Designing a minibinder against DNA-binding protein HU

The target is DNA-binding protein HU from a Bacilli bacterium.

Target sequence: MNKQDLITAMSEQTMMTKAQCEGALNALLDTVSNTLARGESVSLIGFGRFDVRKREERSGRNPQTGKPLLLPAKNVPAFKPGSQLKAVVN

Starting binder sequence: MSTIEIIEELLKELLKVIVDLAEKNPGGSVIVETDDDEIEIPVNTDDPAETVAKMMKIVIDDLKS

Computed backbone of the complex, before any changes:
């Protein structure tokens, strides 16, 4: 199954055209992407939560030389599945 | 197309979003938080679909536990 199959299924389950469903899906994906890029979380109640974990700047070691190096701060995207997904799968 | 197949494809599309975000950082990684654990997966820049597949497997295994 792929993105086009998902769009077709959405169109069949709604009174919307495939073009309208594609636009809605792309807007959702873009919104999630932009929200996480800002460091904010997205919570889809029952489905799951997308957030960003902040990794602080810290010391590490160069594995080839063993010398200290500085690991820059970074943001790590994360996902936690929600309880409603468990109900559907089980 | 079953409800499970629809949900799995939607999840796959959303996970692609966060893998793509993580690829923008050198040494980027993604996290799947389960009830028992927090699993960090380094992004495979040569095959981002592999990273998505690893995340999907962890999620599905957690959902079935």
């Amino acid at each position: 199954m792929n993105k086009q199959d998902l769009i077709t299924a959405m169109s069949e389950q709604t009174m919307m055209t495939k073009a309208q469903c594609e636009g809605a899906l792309n807007a959702l994906l873009d919104t999630v992407s932009n929200t996480l890029a800002r460091g904010e979380s997205v919570s889809l109640i029952g489905f799951g939560r997308f957030d960003v974990r902040k990794r602080e700047e810290r010391s590490g070691r160069n594995p080839q030389t063993g010398k200290p190096l500085l690991l820059p701060a970074k943001n790590v995207p994360a996902f936690k599945p929600g309880s409603q997904l468990k109900a559907v799968v089980n | 197309m079953s409800t499970i197949e629809i949900i799995e494809e939607l999840l796959k599309e959303l996970l692609k979003v966060i893998v793509d975000l993580a690829e923008k950082n050198p040494g980027g990684s993604v996290i799947v938080e389960t009830d028992d654990d927090e699993i960090e997966i380094p992004v495979n820049t040569d095959d981002p679909a592999e990273t998505v597949a690893k995340m999907m497997k962890i999620v599905i295994d957690d959902l079935k536990s």

All structures and effects described here are computed predictions, not measurements.

In terms of predicted binding, V17W/A22G/E38D/K64E is a step backward from the starting binder, our first parent sequence. The binder's Trp17 loses target Leu29, while Gly22 and Glu64 only graze target Pro77 and Val89, respectively. Asp38 preserves the salt bridge to target Arg53, so thinner hydrophobic contact is the likelier cause.

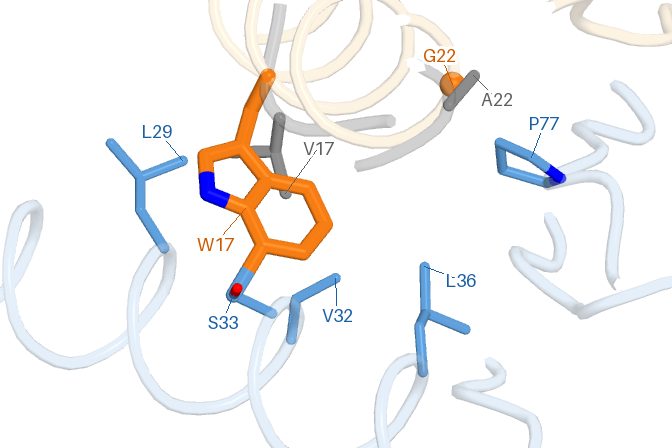
V17W and A22G near target Leu29, Ser33 and Pro77, with old side chains gray, new ones orange and target residues blue. Throughout, dashed lines are the polar contacts of just the one model drawn; a bond that most other predictions lack is treated as absent in the text.

Binding is next evaluated for M1P/N25Q, which is predicted to help. The binder's Pro1 touches less of the target than methionine does, but the longer amide of Gln25 reaches target Lys74 and Asn75 and hydrogen bonds to the latter's backbone. That loop contact plausibly explains the gain, though it is not tested alone. This variant becomes the parent sequence.

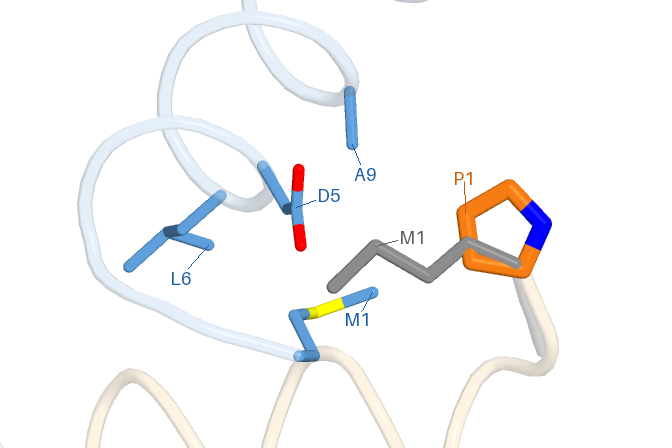
M1P beside target Met1, Asp5 and Ala9.

After L11V/I18Y/L63W, the binder shows a large loss in predicted affinity. Its shorter Val11 no longer reaches target Phe47, and Leu14 loses that ring too. Tyr18 adds hydrogen bonds to the target backbone at Asp51 and Ala78, and Trp63 retains leucine's partners. Poorer packing around target Phe47, or awkwardly fitting new rings, may outweigh the added bonds.

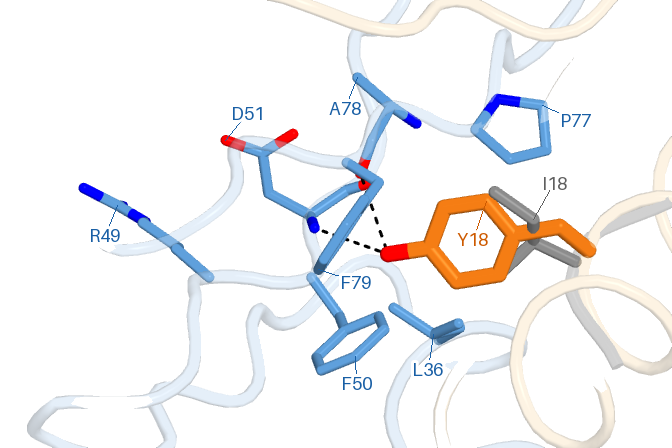
I18Y among target Phe50, Asp51, Ala78 and Phe79.

If we introduce L14V/L21V/V59L, we see looser modelled binding. The binder's Leu14 nestles among target Leu29, Val32, Phe47 and Phe50, whereas valine reaches only the last. Val21 gains neighbors and Leu59 keeps the old ones, suggesting that an underfilled hydrophobic pocket at position 14 is the main cost.

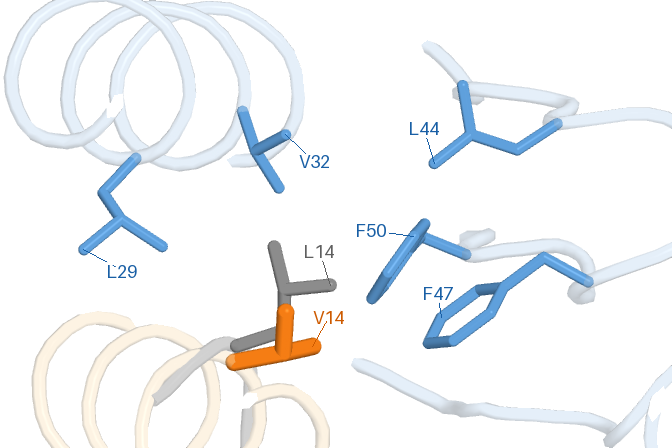
L14V among target Leu29, Val32, Phe47 and Phe50.

In the I4V/E13Q variant, the binder's predicted hold on the target is essentially unchanged. Val4 settles against target Val88, and Gln13 lies along target Lys3 and Leu29 just as glutamate does, so the charge there seems dispensable. Neither substitution is kept.

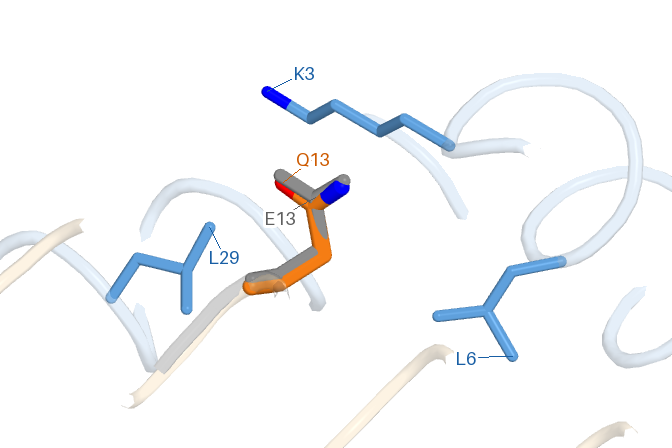
E13Q beside target Lys3, Leu6 and Leu29.

For computed binding, E5D/I6M is neither a gain nor a loss. The binder's Asp5 meets target Met1 more fully, and the flexible Met6 extends to target Leu6 and Gln13. The extra contact brings no evident benefit, and the parent sequence stands.

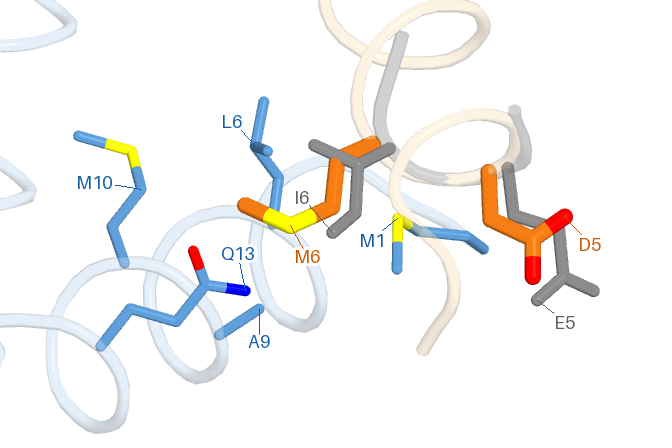
I6M and E5D near target Met1, Leu6, Ala9 and Gln13.

On evaluation, E9P/Q25R/I31M hurts predicted binding. Binder positions 9 and 25 lose their hydrogen bonds to the target backbone at Lys3 and Asn75, and Met31 loses touch with target Arg53. Proline may also distort the binder's first helix, so several causes are possible.

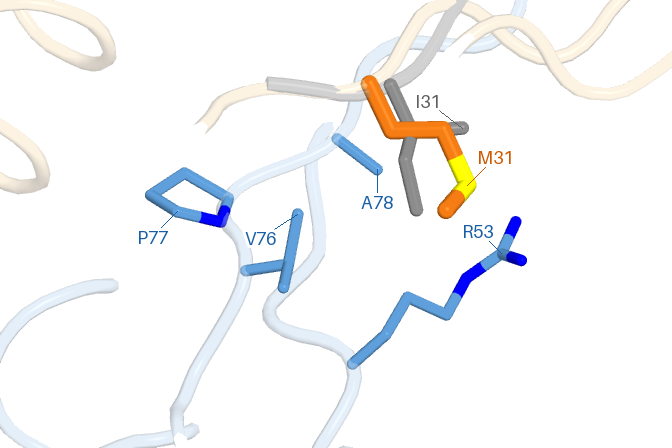
I31M near target Arg53, Val76 and Ala78.

After E5D/I6M/I18M/I60M, the binder shows a gain in expected affinity. Its Met18 keeps target Phe50 and Pro77 and adds Ala78 and Phe79, while its Met60 finds target Val89, where isoleucine has no consistent partner. Since E5D/I6M alone is neutral, the gain probably involves one or both of these methionines molding to hydrophobic surface. All four substitutions enter the parent sequence.

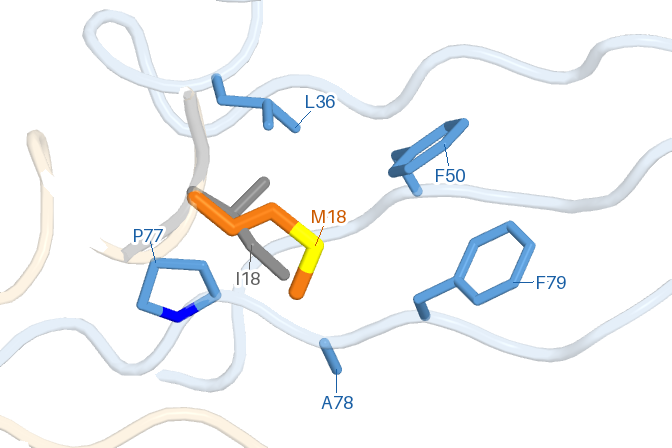
I18M among target Phe50, Pro77, Ala78 and Phe79.

Introducing E9D/L14M/K64R gives looser predicted binding. The binder's Asp9, one carbon shorter than glutamate, loses the hydrogen bond to the backbone of target Lys3. Met14 trades target Leu29 for Leu44, and Arg64 stays on target Val89. Either the missing bond or the altered pocket fit could be responsible.

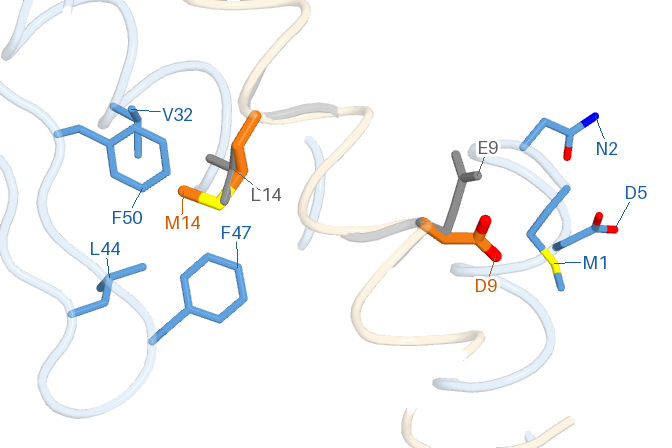
L14M and E9D with target Met1, Val32, Leu44, Phe47 and Phe50.

In the I7L/L11Y variant, the modelled hold is weaker. Yet the binder's Leu7 sits more firmly on target Phe47 and Leu85, and Tyr11 adds target Leu85 and a hydrogen bond to the Phe47 backbone. The contacts do not explain this loss.

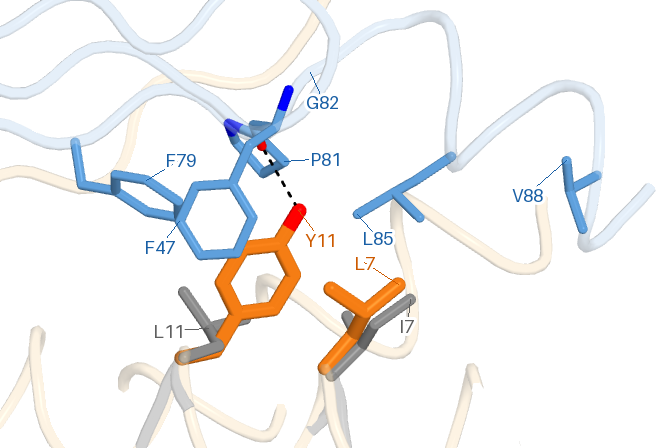
L11Y and I7L near target Phe47, Phe79 and Leu85.

In terms of predicted binding, I4V/M6H/I31L/L63Y is a large step backward. The binder's Val4 gains target Val88, but His6 gives up target Leu6, Met10 and Gln13, and Leu31 gives up target Val76. Tyr63 keeps leucine's partners, though its polar ring may suit them less well. No single cause can be separated out.

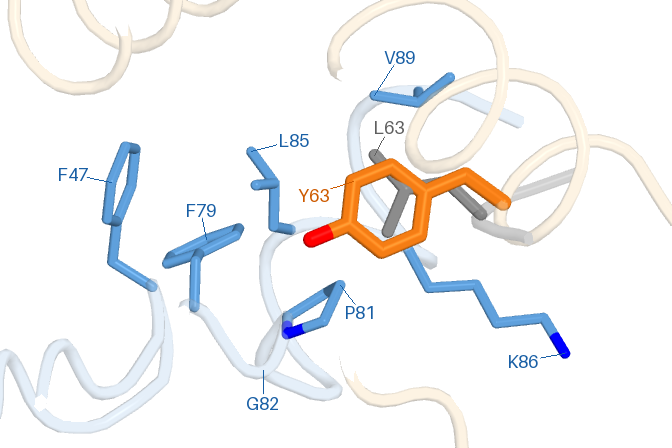
L63Y among target Pro81, Leu85, Lys86 and Val89.

When T3I/L15F/V59T is evaluated, it helps computed binding. The binder's Ile3 only brushes target Val88, Phe15 takes over leucine's contact with target Phe79, and Thr59 draws back from target Phe79 and Pro81. Aromatic pairing at position 15 may contribute, as may a new contact between binder Leu21 and target Ala37, but the contacts offer no clear explanation. This variant becomes the parent sequence.

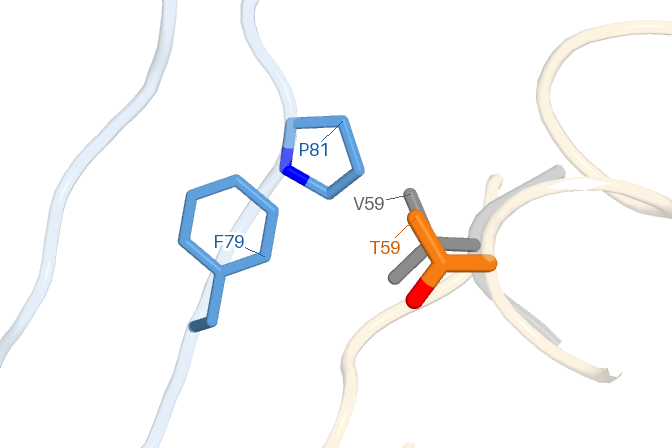
V59T beside target Phe79 and Pro81.

After I7R/A22G/Q25H, predicted affinity falls sharply. The binder's Arg7 brings a charged side chain against hydrophobic target Phe47 and Leu85, Gly22 nearly lets go of target Pro77, and His25 lacks the hydrogen bond to target Asn75. Each is a plausible cost.

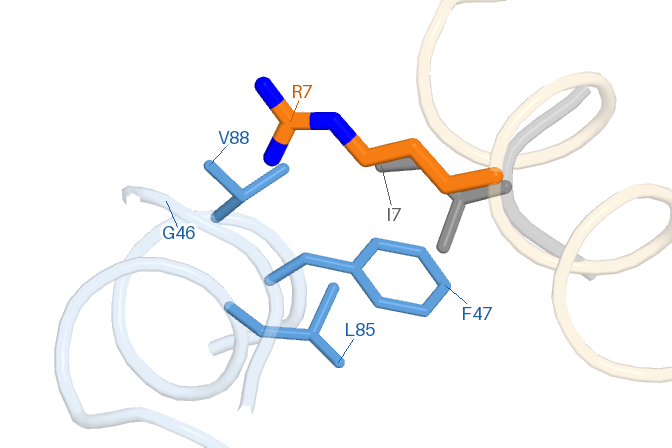
I7R near target Phe47, Leu85 and Val88.

If we introduce E9S/L63E, we see much looser modelled binding. The binder's Ser9 bonds to the target backbone at Met1 instead of Lys3. Glu63 abandons target Pro81, Leu85 and Lys86 and the hydrogen bond to Asn90, probably because a carboxylate suits this largely nonpolar patch poorly.

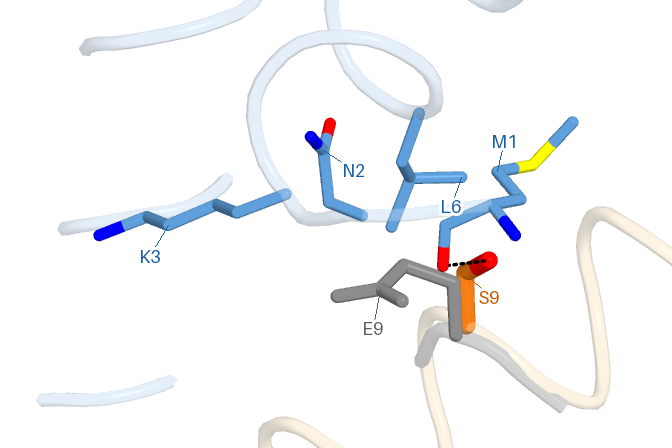
E9S beside target Met1, Asn2, Lys3 and Leu6.

In the I31L/D35N variant, the predicted hold is about the same. The binder's Leu31 loses side-chain contact with target Arg53 and Val76 but keeps its backbone pairing with target Pro77 and Phe79. Asn35 replaces the salt bridge to target Lys86 with a hydrogen bond. These related side chains appear tolerated together, but are not carried forward.

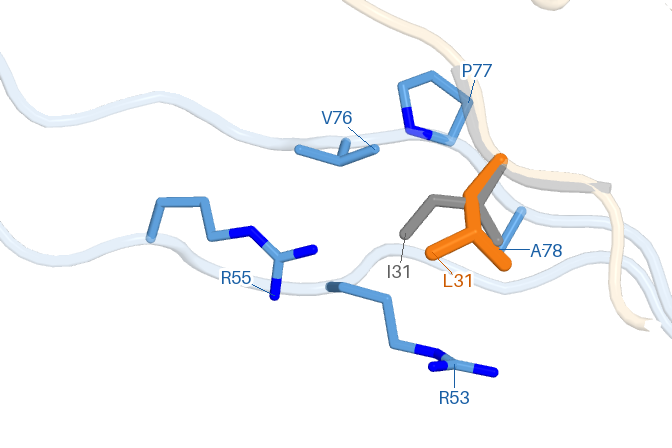
I31L near target Arg53, Val76, Pro77 and Ala78.

For expected binding, I4M/L11I/E13F/M18P is a major setback. The binder's Met4 stays on target Val89, but Ile11 loses target Phe79, Phe13 loses target Leu29, and Pro18 loses target Ala78 and Phe79. Proline also lacks the backbone NH that a helix needs, so it may disturb this main binding helix.

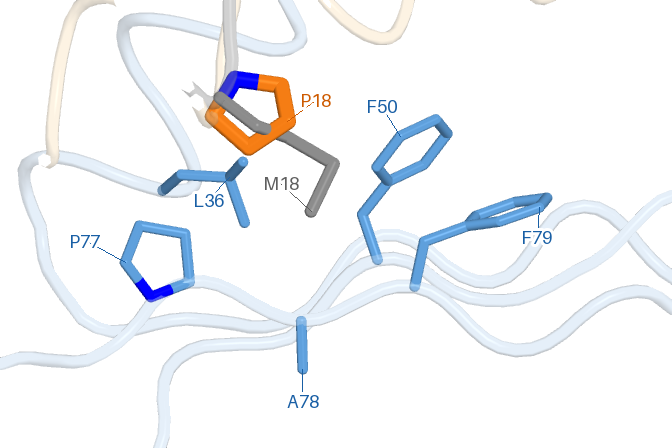
M18P among target Phe50, Pro77, Ala78 and Phe79.

Binding is evaluated for I3M/E9V, which is predicted to hurt. The binder's Met3 rests more fully on target Val88, but the nonpolar side chain of Val9 cannot hydrogen bond to the backbone of target Lys3. That loss is the likelier cause, in line with the earlier replacements of Glu9.

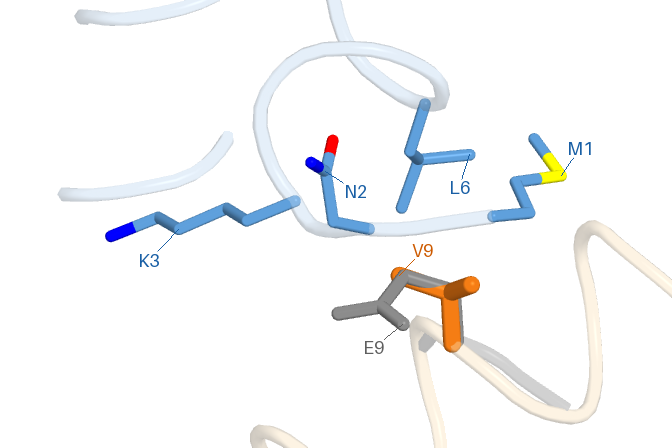
E9V beside target Met1, Asn2, Lys3 and Leu6.

After E9W/V32N/D35N/L63M, the binder shows a large loss in computed affinity. Its Trp9 adds target Leu25 but forfeits the bond to target Lys3, and Asn35 now scarcely meets target Lys86. Met63 keeps leucine's partners, and position 32 stays marginal to the interface. The lost polar links may matter, and Asn32 may also destabilize the binder's strand.

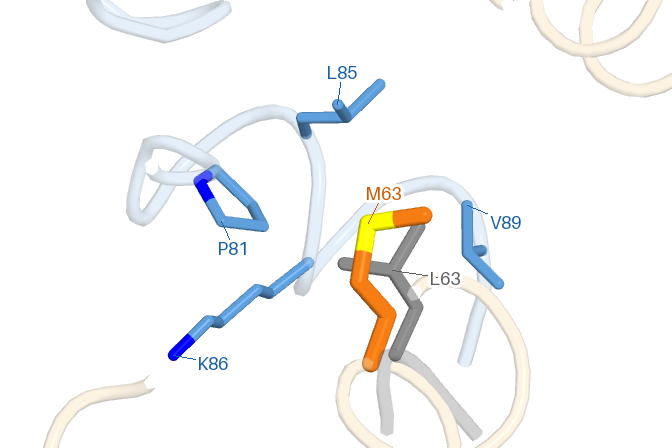
L63M among target Pro81, Leu85, Lys86 and Val89.

The best design overall carries M1P/T3I/E5D/I6M/L15F/I18M/N25Q/V59T/I60M and is predicted to bind far better than the starting sequence.

Final binder sequence: PSIIDMIEELLKELFKVMVDLAEKQPGGSVIVETDDDEIEIPVNTDDPAETVAKMMKITMDDLKS

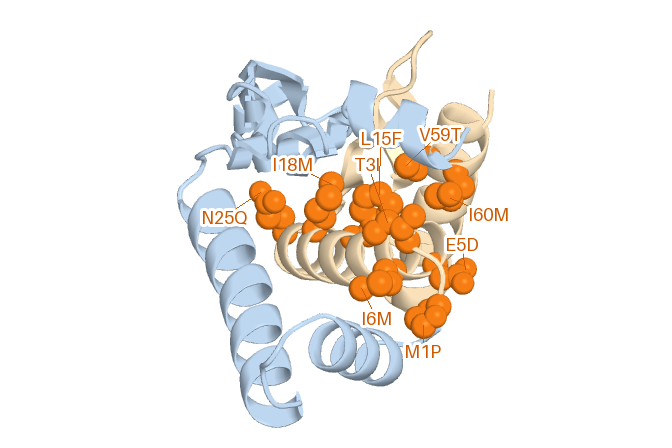
The final complex, with the target pale blue, the binder pale orange and side chains that differ from the start as orange spheres.

The predictions favor a binder helix that lays well-fitted hydrophobic side chains over target Phe47, Phe50, Pro77 and Phe79. In the binder, that means leucine at 11 and 14, methionine at 18 and alanine at 22, with phenylalanine accommodated at 15. On the second helix they favor Leu63 against target Pro81, Leu85 and Val89, as every variant replacing it fares far worse. Because substitutions come in groups, these individual preferences remain inferences.

Around this core, the predictions favor polar side chains long enough to reach the target backbone, with binder Glu9 bonding to target Lys3 and binder Gln25 to target Asn75. The best design also pairs the backbone of positions 31 and 33 with the target strand, and its acidic residues at 33, 35, 38 and 40 meet target Arg53, Arg55 and Lys86. The predictions argue against proline within the first helix, shortened core side chains, charge at positions 7 and 63, and bulky rings at 11, 18 and 63, even when these add contacts.